The target is a YjbQ family protein from candidate-phyla bacteria.

Target sequence: MRVYHASVTVRGEEHFEISDVTKSVSSAVHDSGIRQGIAVVNALHTTCALFVNEFQGALVDDLKALVTRLGHADAHLGNALLGRSIALGVRDGELVLGRFQSIIFAELDGPRQRELAVQVIGE

Starting nanobody, numbered sequentially along its chain: EVQLVESGGGLVQAGGSLRLSCAASGSIADSYYLRWYRQAPGKQRELVASIDDDGIELYVDSVKGRFTISRDNAENTLYLQMNSLKPEDTAVYYCWDSSDFGYTIEYWGQGTQVTVSS

Co-folded model of the target and the binder:
């Protein structure tokens, strides 16, 4: 049983900003050398969010509109409602994701530099 | 085919800074990942930092907050800014380029020596 730690940094330039961080998390899994296990990703801030969904233009636009309504009063509410932590399986050295699933990071109170903690646990 | 050439290594005192450059012979705009690795004497090569085509950065814990990876697609150059250097950062530093998500097409530089004296 091994544990691998890494940090993902997202440098946002906008007040609200949606990023696909799947490639960065996949890179951590690949570099960990862990082939069977789990990956846990935590957004380390109370004014951003982390979740799995399809990353496409129309959804991103709709999400920005929704987040703007939520975050207009308090970005912490967006954090609470959208979530900030995910756990995904690792199988054969790859994240277990459906064909249209991406790991999505949402900046709710930017511009800011944000940190995601990545922990890969397994064999 | 992409050729990678590192520069900017050298001898520096603990607490000092260095900036490494990696010049690519071809366009890096389409690279999925650009990375810095390092290998200390008698140790295995290890990842230091990675930046993807969306500009999202990944760091190992030992360098987080001290090192910054960046890319300049117009100049086809990858950088590593190394601050607050420690003797344990002493290694040969290599840049690395992959044009696919599956790591099936990868290119390595020849390496540049970084030595941090106490």
């Amino acid at each position: 049983m091994r544990v691998y730690h890494a940090s993902v940094t997202v440098r946002g330039e906008e007040h609200f900003e949606i990023s696909d961080v799947t490639k960065s998390v996949s890179s951590a899994v690949h570099d960990s050398g862990i082939r069977q296990g789990i990956a846990v990703v935590n957004a380390l801030h109370t004014t951003c969010a982390l979740f799995v969904n399809e990353f496409q233009g129309a959804l991103v636009d709709d999400l920005k509109a929704l987040v703007t309504r939520l975050g207009h009063a308090d970005a912490h509410l967006g954090n609470a409602l959208l979530g900030r932590s995910i756990a995904l399986g690792v199988r054969d050295g790859e994240l277990v994701l459906g064909r249209f699933q991406s790991i999505i990071f949402a900046e709710l109170d930017g511009p800011r530099q944000r940190e995601l903690a990545v922990q890969v646990i397994g064999e | 085919e992409v050729q990678l050439v590192e520069s900017g290594g050298g001898l520096v005192q603990a607490g000092g800074s260095l900036r490494l450059s990696c010049a690519a012979s071809g366009s890096i705009a389409d690279s999925y990942y650009l990375r810095w690795y390092r290998q200390a004497p008698g140790k295995q090569r290890e990842l230091v930092a990675s930046i993807d085509d969306d500009g999202i950065e990944l760091y190992v814990d030992s360098v987080k907050g001290r090192f910054t990876i960046s890319r300049d697609n117009a100049e086809n150059t990858l950088y590593l800014q190394m601050n607050s250097l420690k003797p344990e950062d002493t290694a040969v530093y290599y840049c690395w380029d992959s044009s696919d998500f599956g790591y099936t097409i990868e290119y390595w530089g020849q390496g540049t020596q970084v030595t941090v004296s106490s």

All structures and binding outcomes here are computed predictions, not laboratory measurements.

The first trial applies D52F/I105N to the starting design, the initial reference. The binder's Asp52, in CDR2, hydrogen-bonds to Ser24 on a target helix, while its Ile105, in CDR3, has no lasting contact. In a word, the prediction is better, and both substitutions enter the reference. Phe52 lies against the target's Lys23, Ser24 and Ser27, and Asn105 stays unengaged. Elsewhere in the binder, Arg35 gains a salt bridge to target Asp31, while Tyr33 and Asp54 lose their polar bonds to target Lys23. A ring covering the helix is the likelier source of the gain, though this trial cannot separate the two changes.

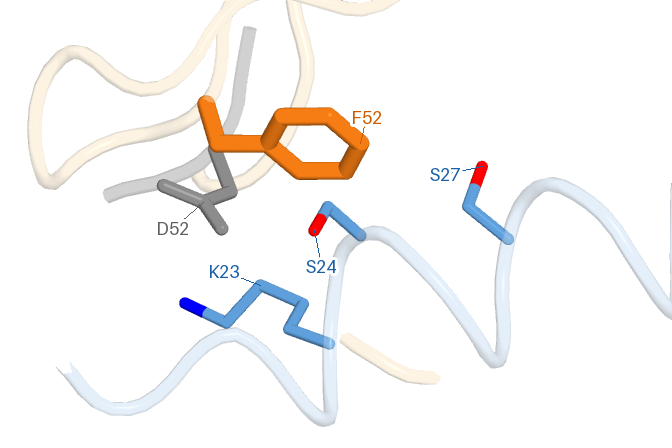
D52F beside target Lys23, Ser24 and Ser27, with the old side chain gray, the new one orange and target residues blue. Only one of the repeated predictions is pictured each time, with dashes for its possible hydrogen bonds; a bond that most other predictions lack is treated as absent in the text.

The second trial is R35G/L58Y. In CDR1, Arg35 bonds to the target's Ser27 and Asp31, and in CDR2, Leu58 rests on the target's Ala6 and Ala28. This variant is predicted to be a far weaker binder than the reference and is dropped. No reliable binding arrangement emerges. Either the lost arginine bonds or a bulky ring crowding the alanines could be responsible.

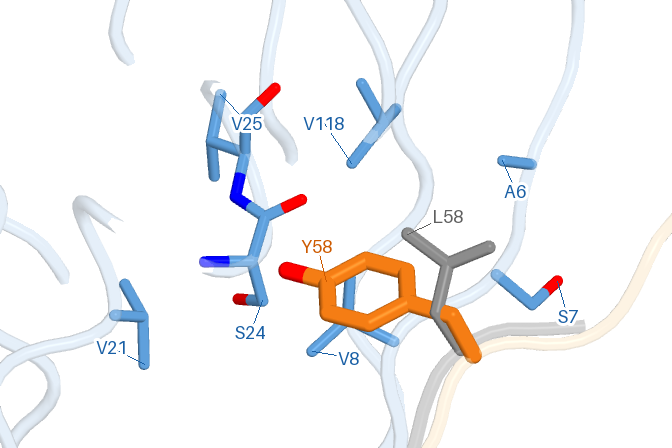
L58Y, laid onto the reference pose, near target Ala6, Val8 and Val25.

F52W/D54Y changes two CDR2 residues: Phe52, which covers the target's Lys23, Ser24 and Ser27, and Asp54, which only grazes the target's Asp20. Predicted binding moves sharply downward, and the reference stands. The variant cannot be placed with confidence. Two larger aromatic side chains may overfill the space beside the helix, but neither can be blamed alone.

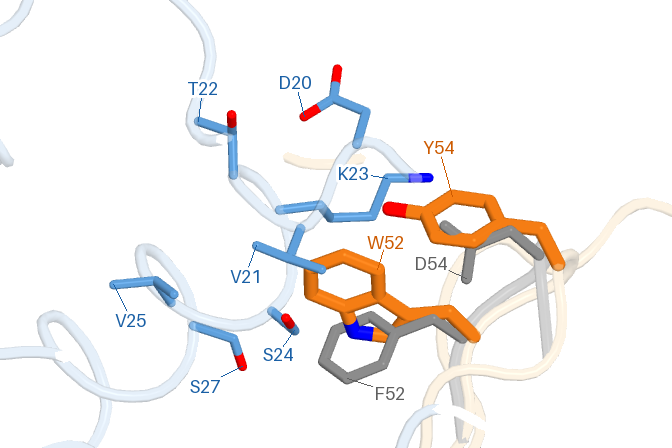
F52W/D54Y, laid onto the reference pose, near target Asp20, Lys23, Ser24 and Ser27.

E57G removes a CDR2 side chain that lies along the target's Arg11 and forms a salt bridge with it. The backbone at this position hydrogen-bonds to that of Thr9, in a target strand. Following the substitution, predicted binding is greatly reduced, so Glu57 stays. There is no dependable complex to inspect, but glycine gives up the charge pair, and its flexibility may also loosen the backbone pairing.

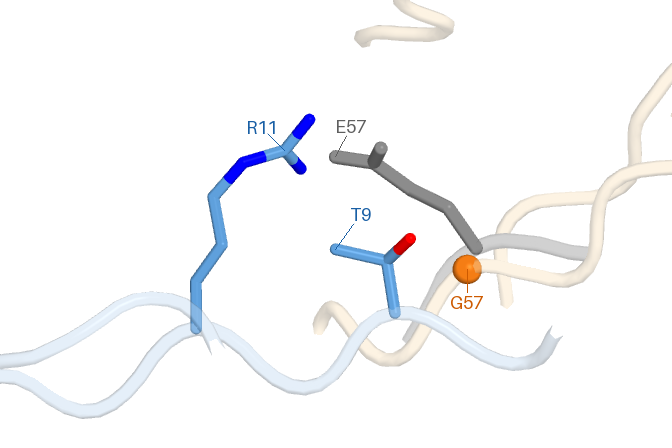
E57G beside target Thr9 and Arg11.

D53N replaces the CDR2 aspartate that forms a salt bridge with the target's Lys23. The computed verdict is a large loss, and Asp53 is retained. The variant finds no well-defined position on the target. Because asparagine is nearly the same shape as aspartate, the negative charge is probably what matters.

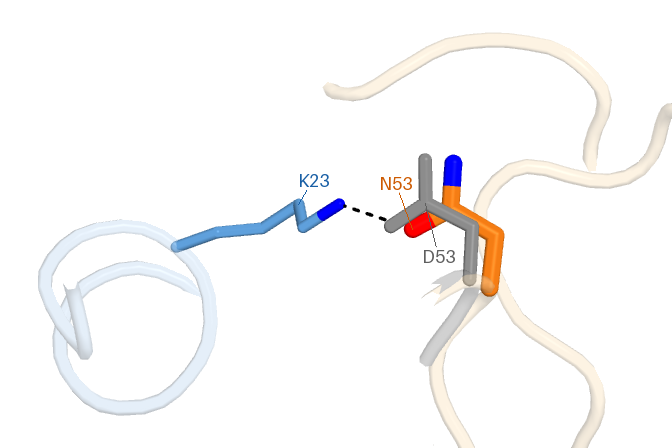
D53N beside target Lys23.

F52E puts an acid in place of the ring that covers the target's Lys23, Ser24 and Ser27. In modelled binding, the variant is inferior to the reference and is set aside. Glu52 still touches target Lys23 and hydrogen-bonds to both the side chain and backbone of target Ser24, but the contact with Ser27 is gone. The new bonds may not repay the cost of drawing a carboxylate out of water, whereas phenylalanine buries surface cheaply.

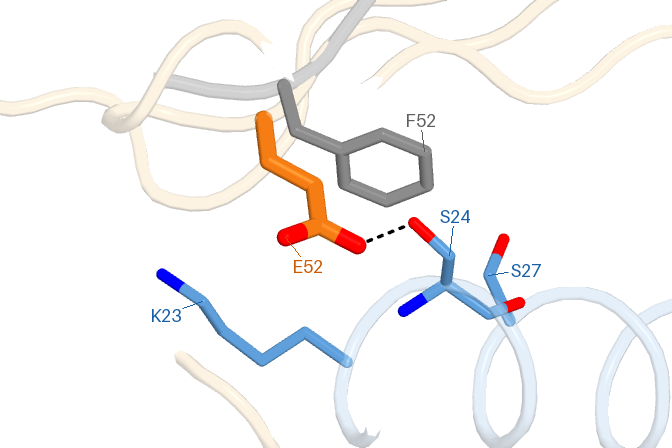
F52E beside target Lys23, Ser24 and Ser27.

E57T alters the glutamate that pairs with the target's Thr9 backbone and Arg11 side chain. Put briefly, the predicted result is far worse, and the reference is unchanged. No trustworthy pose results. Threonine generally suits strands, so its failure alongside glycine suggests that backbone pairing is not enough without a long, acidic side chain reaching the arginine.

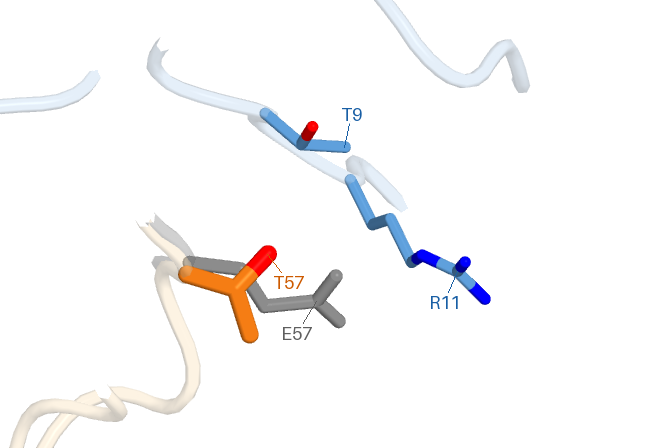
E57T beside target Thr9 and Arg11.

G102S adds a small side chain at a CDR3 position with no persistent target contact. The variant is a stronger predicted binder and becomes the reference. Ser102 does not engage the target either, but the binder's Tyr32 now rests on target Lys23, and its Lys64 on target Glu115. Serine may restrict the loop's motion, although the contacts offer no direct explanation.

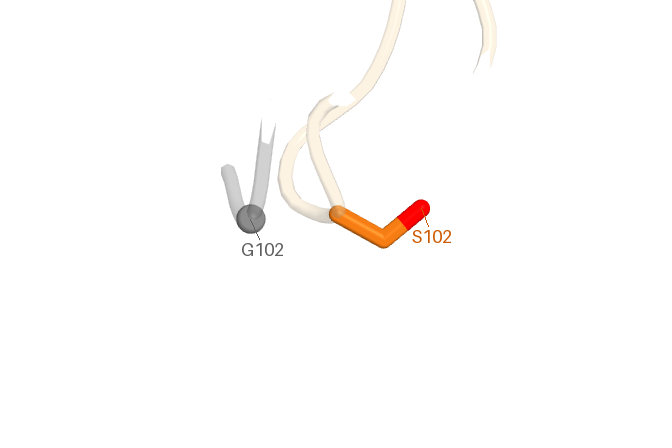
G102S, with no target residue near enough to be drawn.

I56T changes a CDR2 residue nestled against the target's Val10 and Val21. The direction of predicted binding is steeply downward, and Ile56 stays. The binder's placement becomes uncertain. Threonine keeps the branched shape but is shorter and carries a hydroxyl, probably a poor match for two nonpolar valines.

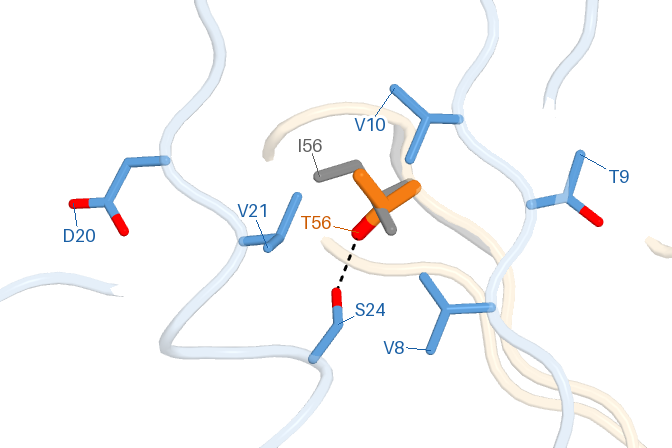
I56T near target Val8, Val10 and Val21.

R35G, now alone, removes the binder's hydrogen bond to target Ser27 and salt bridge to target Asp31. After this substitution, predicted binding is about the same, and the reference keeps Arg35. Gly35 makes no steady contact, but new hydrogen bonds may compensate, from the binder's Tyr37 to target Asp31 and between the backbones of its Asp61 and target His5. This points to L58Y as the likelier cause of the second trial's loss, though the reference has since acquired Ser102.

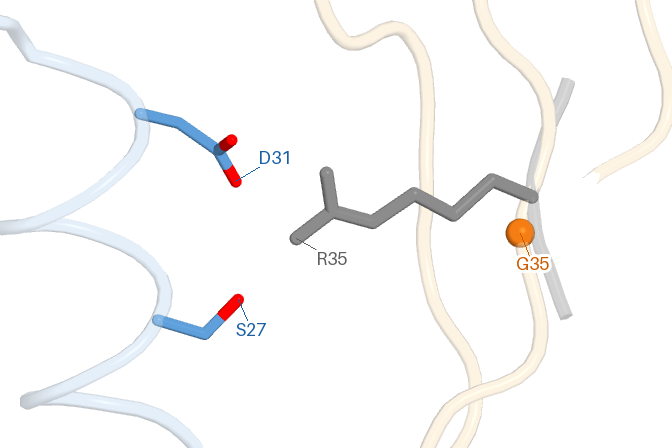
R35G beside target Ser27 and Asp31.

G55D introduces an acid at a CDR2 position that has no stable contact with the target. The predicted verdict is a gain, and Asp55 is carried forward. It has no stable contact either, and the rest of the interface is unchanged, so contacts do not explain the result. An effect on the shape or charge of the loop is possible.

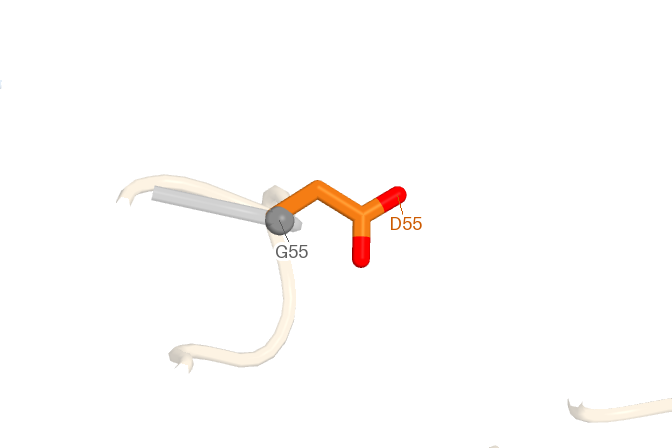
G55D, with no target residue near enough to be drawn.

Y33D replaces a CDR1 ring that leans on the target's Lys23. For binding the target, the variant is expected to be superior to the reference, and it takes its place. Asp33 hydrogen-bonds to target Ser27. The binder's Arg35 adds a bond to target His30 and its Tyr37 engages target Asp31, while its Asp61 loses contact with target His5. The smaller residue may let its neighbors settle against the polar face of the helix.

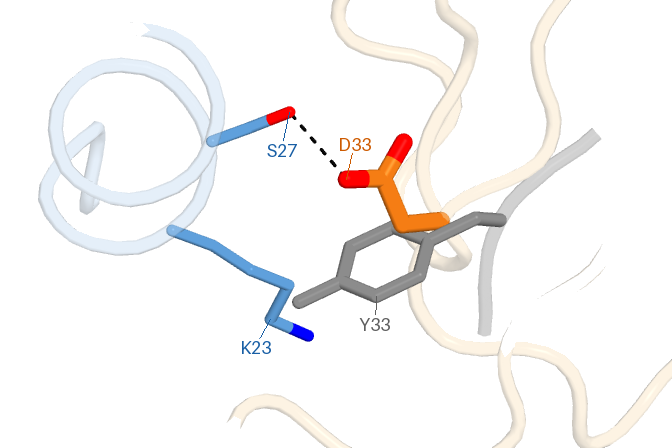
Y33D beside target Lys23 and Ser27.

I56Y exchanges the binder's isoleucine, which in this reference touches target Val21, for an aromatic residue. Summed up, the prediction is much worse, and the substitution is discarded. No convincing complex forms. The ring is plausibly too large for the space between the target's strand and the start of its helix.

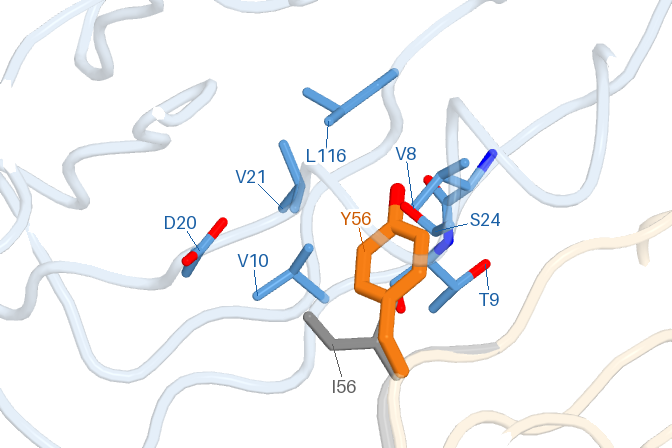
I56Y, laid onto the reference pose, near target Val8, Val10 and Val21.

D53W/I56L alters both the salt bridge to target Lys23 and the nonpolar contact with target Val21. Compared with the reference, this is a far weaker binder by prediction, and neither change is kept. Its pose is unresolved. Losing the charge of Asp53 could suffice, as D53N suggests, so whether leucine is tolerated at position 56 remains open.

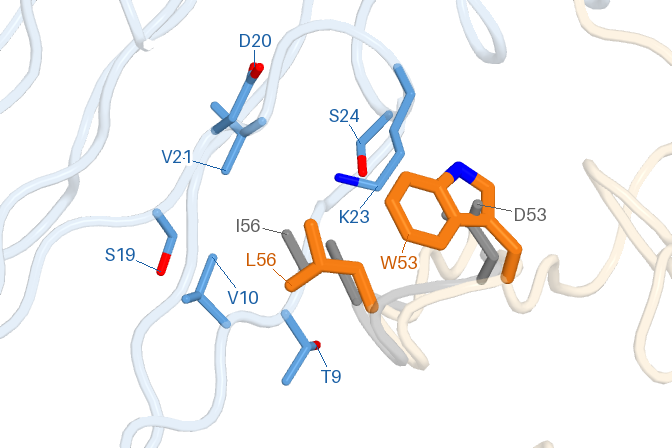
D53W/I56L near target Val10, Val21 and Lys23.

Y32Q/F101E replaces two binder rings: Tyr32 in CDR1, which rests on target Lys23, and Phe101 in CDR3, which by now has no steady contact. Computed binding moves upward, and both substitutions join the reference. Gln32 hydrogen-bonds to target Lys23, Glu101 just brushes that lysine, and the binder's Ile56 regains contact with target Val10. A more polar, more negative environment probably suits the lysine, but the credit belongs to the pair.

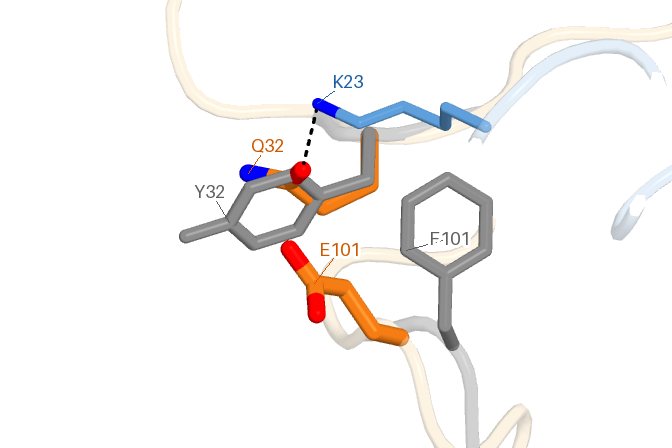
Y32Q/F101E beside target Lys23.

I56N places an amide where the binder's isoleucine meets target Val10 and Val21. Following this change, predicted binding is reduced, and Ile56 remains. Asn56 holds on to the first valine but loses the second, consistent with a need for a nonpolar side chain of the right size. The contacts do not explain why asparagine costs less than threonine.

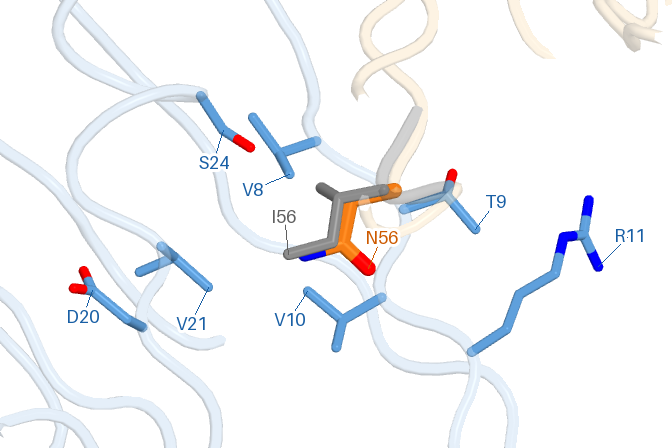
I56N near target Val8, Val10 and Val21.

The best design overall carries Y32Q/Y33D/D52F/G55D/F101E/G102S/I105N and is predicted to bind far better than the starting nanobody, in a confidently modelled complex.

Final sequence: EVQLVESGGGLVQAGGSLRLSCAASGSIADSQDLRWYRQAPGKQRELVASIFDDDIELYVDSVKGRFTISRDNAENTLYLQMNSLKPEDTAVYYCWDSSDESYTNEYWGQGTQVTVSS

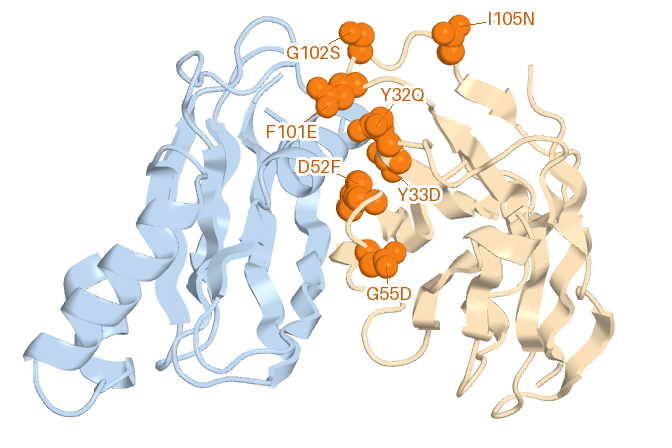
The final complex, with the target pale blue, the binder pale orange and the side chains that differ from the start as orange spheres.

The predictions favor a binder that grips both a strand and the adjacent helix of this target, chiefly through CDR2. Along the strand, the backbones of the binder's Glu57 and Tyr59 pair with target Thr9 and Ser7, and the Glu57 side chain meets target Arg11. Medium-sized nonpolar side chains suit the surface between strand and helix, with the binder's Ile56 on target Val10 and Val21, and its Leu58 on target Ala6, Val8 and Ala28.

On the helix, the predictions favor phenylalanine at binder position 52, a negative charge at 53 for target Lys23, and a small polar residue, aspartate, at 33 for target Ser27. The binder's Gln32 and Glu101 help as a pair near the lysine. Its Arg35 bonds to the helix but appears dispensable in the design where it is removed alone, while its Asp55 and Ser102 improve predicted binding without steady contacts of their own. The changes to avoid are removing the acid at binder position 53 or 57, putting an acid at 52, placing a polar or aromatic residue at 56 and, less certainly, adding bulk at 58 or at 52 and 54 together.